Target, thymidine kinase from Clostridium: MVKSNSNLDFGKTKKVIDLANELLKSSKGDIIYISNSLEPKEYLKDAIKFLDLSEIEIINSSILKAIIEQLVIENKAVEIILIDNISNIIGEDEISDFLKEVDVLSSKNSVKILFGLDRENKDYVDSLDIEKID

Starting design, an 86-residue minibinder: MSEKEEKKRKNAAFAVALAIAFRYVDDLIEEEAEESGLSEDEILQKKFELAFRIVRKFYEKYGDVFDDPEEVYELMKEKAEELARQ

Folding the sequences together gives this model.
């Protein structure tokens, strides 16, 4: 089944891909797209930097935060980081803590950090105190 | 020590380990990246894969109970090159 199964299913990943390509039109710095599969890469415009986490075995919220910290250290020109389907990268119970910590990183480094969330988690998503993207 | 304080220390220790691993990875790859013709994406990807391999080996050999960033810093500084060659 291909419908918008969160696991994202073409619908949600497609939205994150489309957003990344759209943001590229107006960005002044680099856009980095983080995914735990290679499939999105062929649909992204070439100027978008891509990081595939599929070879990294276990990622929890602490590890994903450290990855973002290192991305900012390694690329001072980064403006936007998109994370495709975060529920497939870290556990659902870790997302709230992760978002709070990343909000600090985002503010400190002037980097916008955007997430694809599984729509099956609507009640959970609505409980988060974050800026949400249609 | 509380659960929150312990988690905070472990997170800091892991971040230190990753940062030290990246310093070694930067040195290793910088010299060869231009000669290899890799794109910026491929370089970034290779850096992360190698750095994580180093950190994983570190915790496999020296335990996942490290919660002291200073101990991790000192031991990673000593061992990172060896771990990178594995």
């Amino acid at each position: 089944m291909v419908k918008s199964n969160s696991n994202l299913d073409f619908g949600k990943t497609k939205k994150v891909i489309d957003l990344a390509n759209e943001l590229l039109k107006s960005s002044k710095g680099d856009i980095i797209y983080i995914s735990n599969s290679l499939e999105p890469k062929e649909y992204l415009k070439d100027a978008i930097k891509f990081l595939d986490l599929s070879e990294i075995e276990i990622i929890n919220s602490s590890i994903l935060k450290a990855i973002i910290e290192q991305l900012v250290i390694e690329n001072k020109a980064v403006e936007i980081i998109l994370i495709d389907n975060i529920s497939n990268i870290i556990g659902e119970d870790e997302i709230s803590d992760f978002l709070k910590e990343v909000d600090v990183l985002s503010s400190k480094n002037s980097v916008k950090i955007l997430f694809g969330l599984d729509r099956e988690n609507k009640d959970y998503v609505d409980s988060l105190d974050i800026e949400k993207i249609d | 020590m509380s659960e929150k304080e312990e988690k905070k220390r472990k997170n800091a220790a892991f971040a230190v380990a990753l940062a030290i691993a990246f310093r070694y990875v930067d040195d290793l790859i910088e010299e060869e990246a231009e000669e290899s013709g890799l794109s910026e994406d491929e370089i970034l990807q290779k850096k992360f894969e190698l750095a994580f391999r180093i950190v994983r080996k570190f915790y496999e050999k020296y335990g996942d109970v490290f919660d002291d960033p200073e101990e991790v810093y000192e031991l990673m500084k000593e061992k990172a090159e060896e771990l990178a060659r594995q």

The site runs along a target helix bearing Ser62, Ile63, Ile67, Gln70, Leu71 and Glu74, the neighbouring strand from Lys49 to Asp52, and the loop between them. The binder's first helix lays Asn11, Phe14, Leu18 and Phe22 against the target helix. Its second helix brings Leu44, Phe48 and Phe52 to hydrophobic target side chains, and Glu40, Asp41 and Gln45 to the strand. Nothing here is measured: every structure and every outcome is a computed prediction. Each mutant is made from, and compared with, the best design so far, called the reference.

Asn11Asp/Gln45Asn ranks higher than the starting design. On the first helix, Asp11 keeps the hydrogen bond to target Ser62, although its new negative charge sits near target Glu101. On the second, Gln45 hydrogen-bonds to the backbone of target Asp52, whereas the shorter Asn45 also bonds to the backbone of Phe50 and rests against Leu51. A better fit to the strand is a plausible reason, but neither edit is tested alone. Both pass into the new reference.

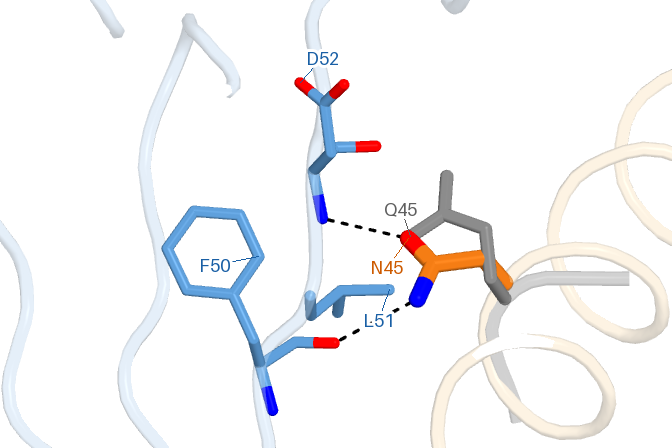
Gln45Asn beside target Phe50, Leu51 and Asp52, with the old side chain in gray, the new one in orange and target residues in blue. In every panel, a dashed line is a polar contact in that particular model; the text goes by what most predictions agree on, which may be fewer bonds.

Phe48Trp scores far below the reference. Phe48 sits among target Leu51, Ile67, Gln70 and Leu71, between strand and helix, and tryptophan touches the same residues. Around it, however, binder Leu18 loses target Gln70, Asn45 loses target Leu51, and Asp41 loses its hydrogen bond to the backbone of target Phe50. The larger ring probably wedges the surfaces apart, and Phe48 stays.

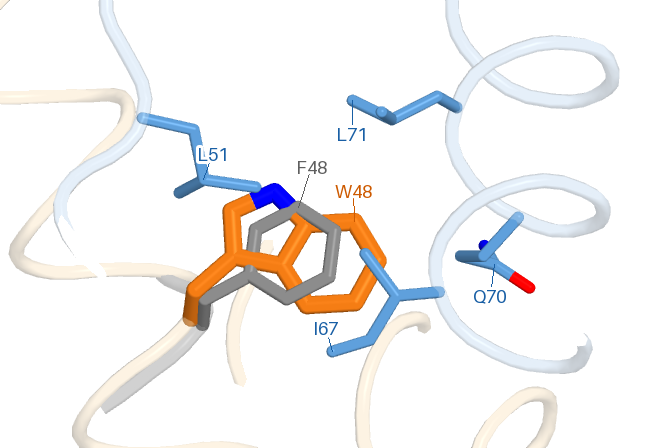
Phe48Trp among target Leu51, Ile67, Gln70 and Leu71.

Asp11Leu/Phe52Trp is predicted to be strongly deleterious. The mutant cannot be placed reliably on the target, so its contacts are unknown. In the reference, Asp11 bonds to target Ser62, which a leucine side chain cannot do, and Phe52 lies against target Ile56, Ile63 and Ile67, where tryptophan may be too bulky. Either edit could be responsible, and neither is kept.

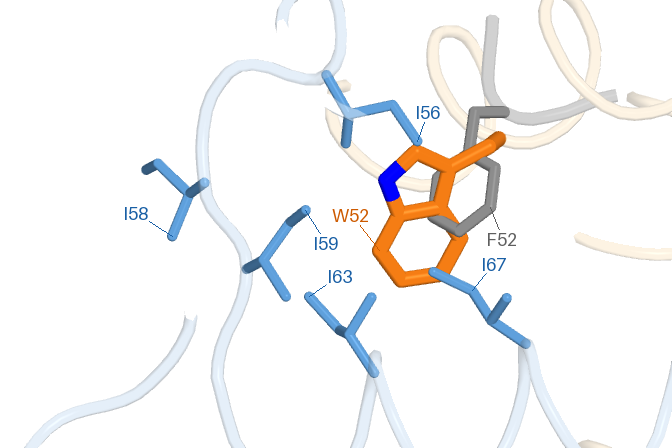
Phe52Trp laid onto the reference pose, with target Ile56, Ile58, Ile59, Ile63 and Ile67.

With Leu44Ala, predicted affinity decreases. Leu44 reaches from the second helix to target Leu51, while alanine makes no lasting contact. Binder Asp41 again loses its backbone hydrogen bond, and contacts along the first helix rearrange, including a new salt bridge from Asp11 to target Lys65. The leucine's bulk seems to help seat the helix against the strand, and it is retained.

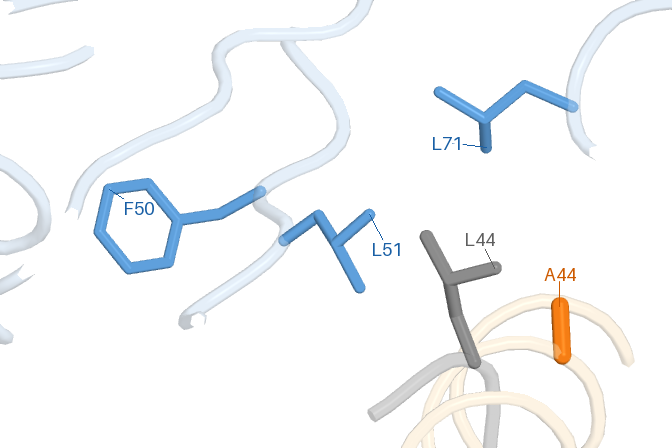
Leu44Ala near target Phe50, Leu51 and Leu71.

Lys7Leu/Asp41Pro ranks far lower and is discarded. Leu7, early in the first helix, gives up the lysine's hydrogen bond to target Ser62. Asp41 forms a salt bridge with target Lys41 and bonds to the backbone of target Phe50, but proline only grazes these residues. Proline also lacks a backbone amide hydrogen and may disturb the second helix. The lost polar contacts could explain the drop, although the share of each edit is unknown.

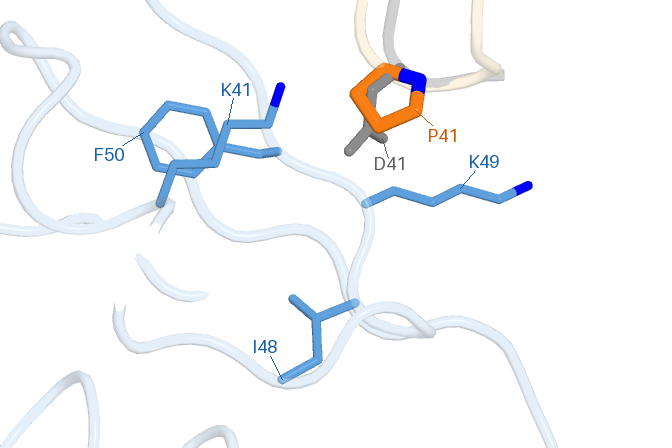
Asp41Pro with target Lys41, Ile48, Lys49 and Phe50.

Ala19Asn is predicted to be neutral. Ala19, on the first helix, only brushes target Gln70, and asparagine adds an equally faint contact with target Ile73, while binder Leu18 slips off Gln70. The position appears too peripheral for the amide to find a partner. The reference is unchanged.

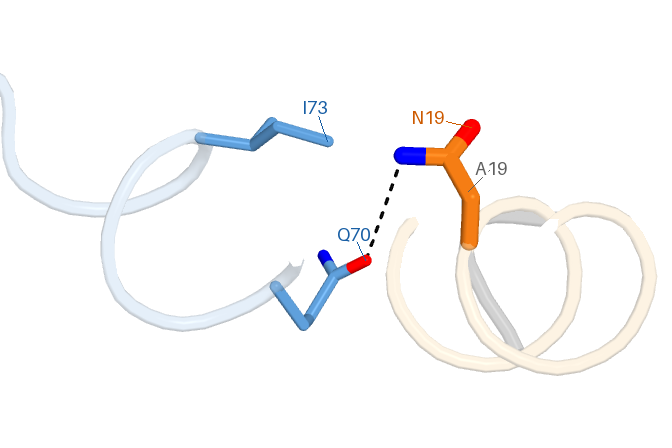
Ala19Asn next to target Gln70 and Ile73.

Phe22Trp/Phe48Met scores below the reference. Trp22 keeps the phenylalanine's contacts with target Gln70 and Glu74, reaches Leu71 and adds a hydrogen bond to Glu74. Met48 holds on to target Leu51 and Ile67 but trades Gln70 and Leu71 for Ile56. Binder Leu18 also loses target Gln70. A flexible chain may fill the space at position 48 less well than a flat ring, though a cost from Trp22 cannot be excluded. Both phenylalanines stay.

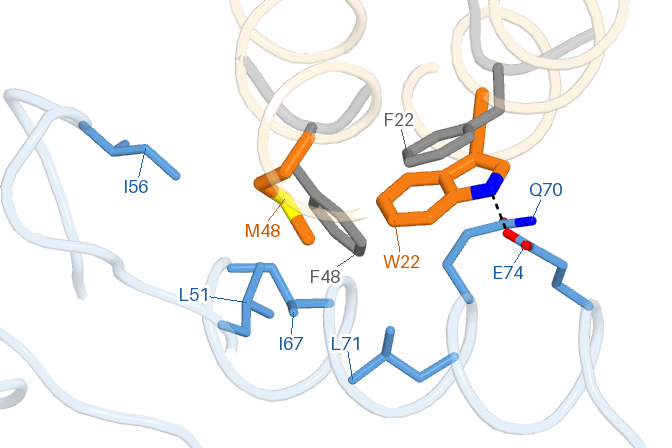
Phe22Trp/Phe48Met with target Leu51, Ile56, Ile67, Gln70, Leu71 and Glu74.

With Phe52Leu, predicted affinity increases. Leucine touches the same target residues as the ring it replaces: Ile56, Ile63 and Ile67. The differences lie on the binder's first helix, where Asp11 gains a salt bridge to target Lys65, Phe14 moves from target Ala66 to Asn60 and Ser62, and Lys7 releases Ser62. A smaller side chain may fit the isoleucine cluster more comfortably and let the neighbouring helix settle. This mutant becomes the reference.

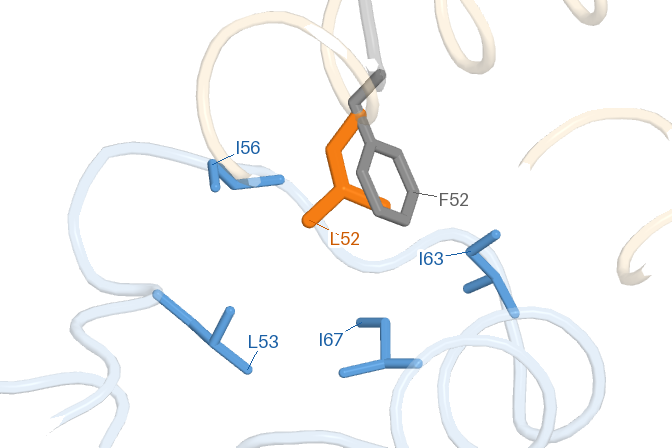
Phe52Leu against target Leu53, Ile56, Ile63 and Ile67.

Leu52Val ranks about level with the new reference. The shorter valine keeps target Ile56 and Ile67 but no longer reaches Ile63. Binder Leu18 shifts from target Ile63 to Gln70, and Phe14 picks up target Ile59, so gains nearby may offset the loss. Leu52 is carried forward.

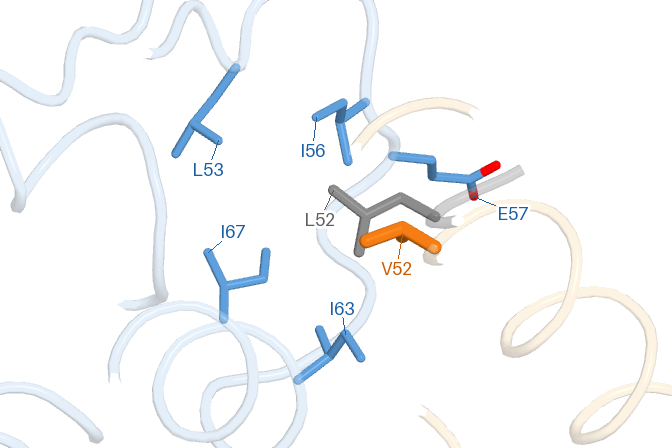
Leu52Val with target Leu53, Ile56, Glu57, Ile63 and Ile67.

Arg56Leu leaves predicted affinity essentially unchanged. Arg56, further along the second helix, forms a salt bridge with Glu57 in the target loop, whereas leucine turns to target Ile59 and Ile63. The loop offers both charged and hydrophobic partners, and the exchange appears roughly even. The reference keeps arginine.

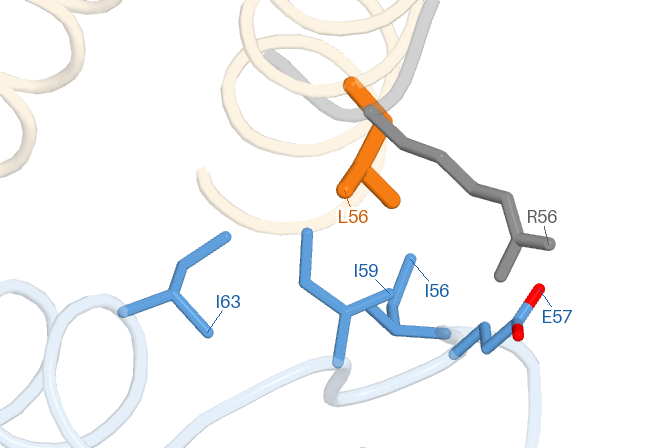
Arg56Leu near target Ile56, Glu57, Ile59 and Ile63.

Lys10Arg scores on a par with the reference and is not adopted. From the first helix, Lys10 only skims target Asn60 and Ser62, while arginine makes a hydrogen bond to Ser62. Such a bond at the rim competes with water, which may be why it brings no clear benefit.

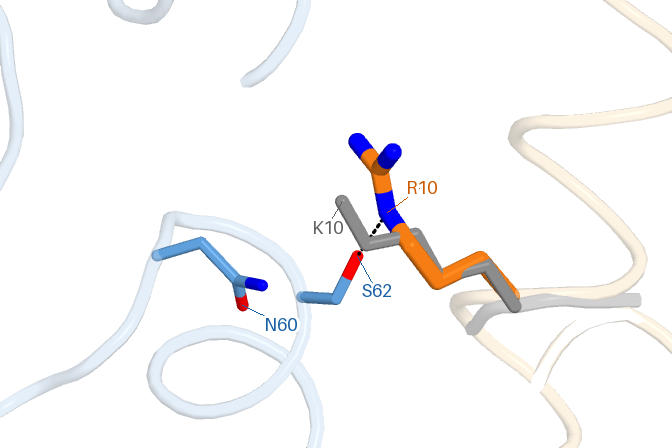
Lys10Arg beside target Asn60 and Ser62.

Leu52Ile ranks lower. Like valine, isoleucine keeps target Ile56 and Ile67 and loses Ile63, as does binder Leu18 at that last residue. Here, however, binder Phe14 also retreats from target Asn60 and Ser62 to Ala66. Since valine is tolerated, neither branching near the backbone nor the loss of Ile63 is a sufficient explanation. The particular shape of isoleucine may seat the first helix less favorably. Leu52 remains.

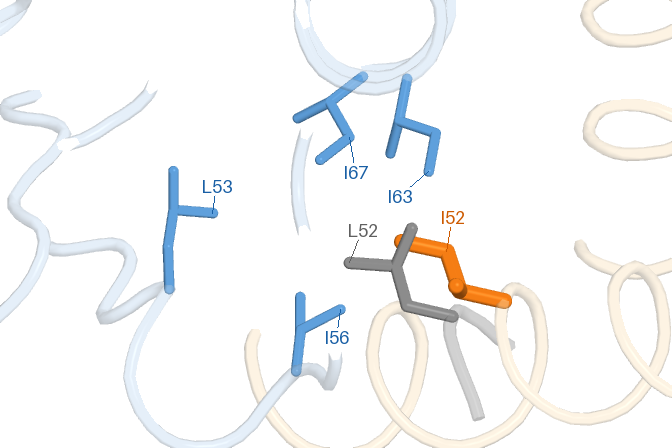
Leu52Ile against target Leu53, Ile56, Ile63 and Ile67.

Arg56Phe/Asp67Gln is predicted to be neutral. Phe56 exchanges the salt bridge to target Glu57 for contacts with Ile56, Ile58 and Ile63, while binder Tyr59 loses target Ile59 and Leu18 loses target Ile63. The ring may gain about as much as its neighbours give up. Binder position 67 lies in a loop and has no lasting target contact with either side chain. Neither edit is taken up.

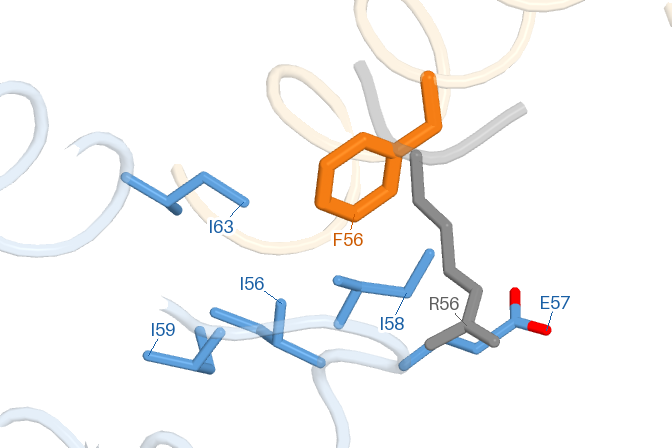
Arg56Phe with target Ile56, Glu57, Ile58, Ile59 and Ile63.

Tyr59Gln/Glu71Lys scores below the reference and is dropped. Tyr59, on the second helix, leans on target Ile59, and glutamine does not hold that contact. Binder position 71, on the third helix, does not engage the target before or after. Losing the ring's cover over a hydrophobic residue is the more direct explanation, but the charge reversal could also act through the binder's own fold.

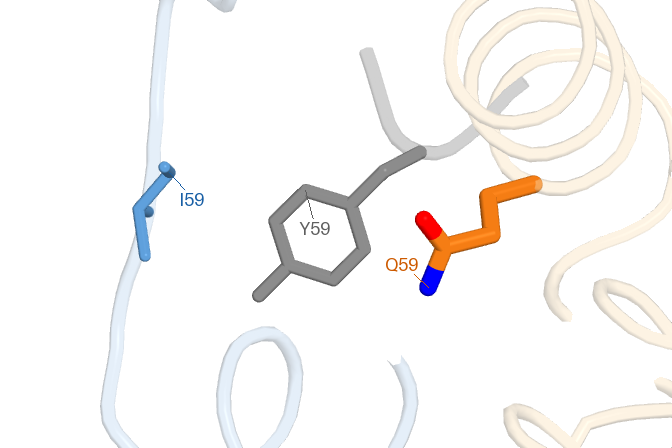
Tyr59Gln beside target Ile59.

With Lys7Thr/Phe22Gln, predicted affinity decreases sharply. No dependable arrangement of the complex emerges, so only the old contacts can be read. In the current reference, Lys7 pairs with target Glu101, and Phe22 lies across target Gln70 and Glu74. A ring can cover the carbon stems of these polar side chains in a way that glutamine probably cannot, but this mutant does not separate the two losses. It is set aside.

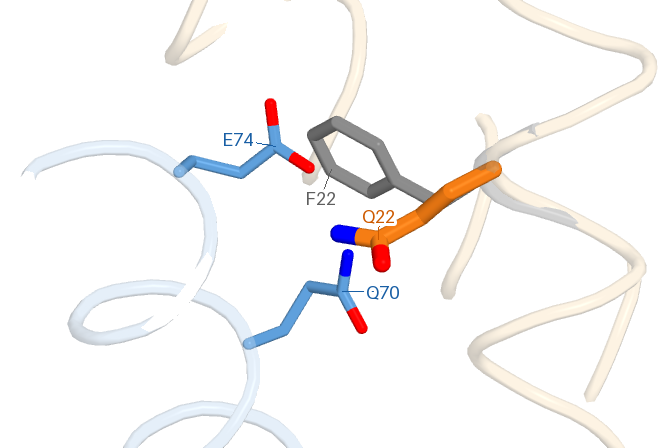
Phe22Gln laid onto the reference pose, with target Gln70 and Glu74.

Lys7Pro/Glu40Leu ranks about the same as the reference, which stays in place. The salt bridges from Lys7 to target Glu101 and from Glu40 to target Lys49 disappear, and neither new residue settles on the target. Binder Phe14 gains target Ile59, and Leu44 gains target Glu74. These outlying charge pairs look dispensable. That suggests, without proving it, that Asp41Pro and Phe22Gln are the costlier edits in the earlier mutants that also replace Lys7.

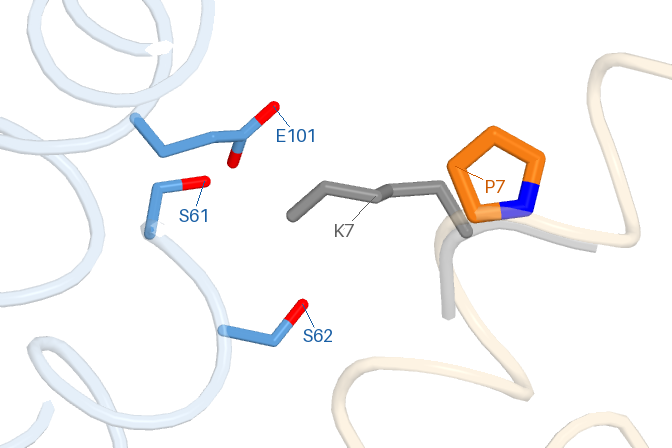
Lys7Pro near target Ser61, Ser62 and Glu101.

The best design overall is Asn11Asp/Gln45Asn/Phe52Leu. It ranks far higher than the starting design, and its interface is predicted with confidence.

Final sequence: MSEKEEKKRKDAAFAVALAIAFRYVDDLIEEEAEESGLSEDEILNKKFELALRIVRKFYEKYGDVFDDPEEVYELMKEKAEELARQ

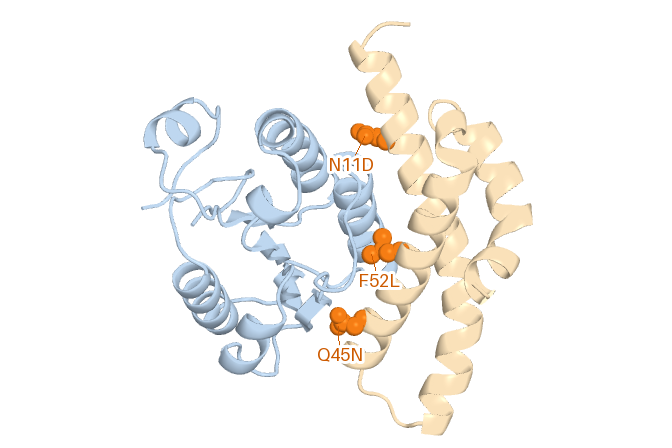
The whole final complex, with the target in pale blue, the binder in pale orange and the side chains from Asn11Asp/Gln45Asn/Phe52Leu as orange spheres.

The predictions favor a binder whose hydrophobic side chains are closely sized to this site. Phe48 suits the space between target Leu51, Ile67, Gln70 and Leu71, and Leu52 suits the cluster of target Ile56, Ile63 and Ile67, with valine about as good. Leucine is preferred to alanine at binder position 44. Binder Phe14 and Leu18 cover the target helix, though neither is varied, and the rings of Phe22 and Tyr59 appear worth keeping on the evidence of paired edits.

Around this core, the favored design uses short polar side chains: Asn45 against the backbone of the target strand, Asp41 opposite target Lys41, and Asp11 beside target Ser62 and Lys65. Binder positions 7, 10, 19, 40 and 56 each accept some change without predicted gain. The predictions argue against tryptophan at 48, isoleucine at 52 and alanine at 44. Less certainly, because they appear only alongside other edits, they also disfavor tryptophan at 52, methionine at 48, proline at 41, leucine at 11 and glutamine at 22 or 59.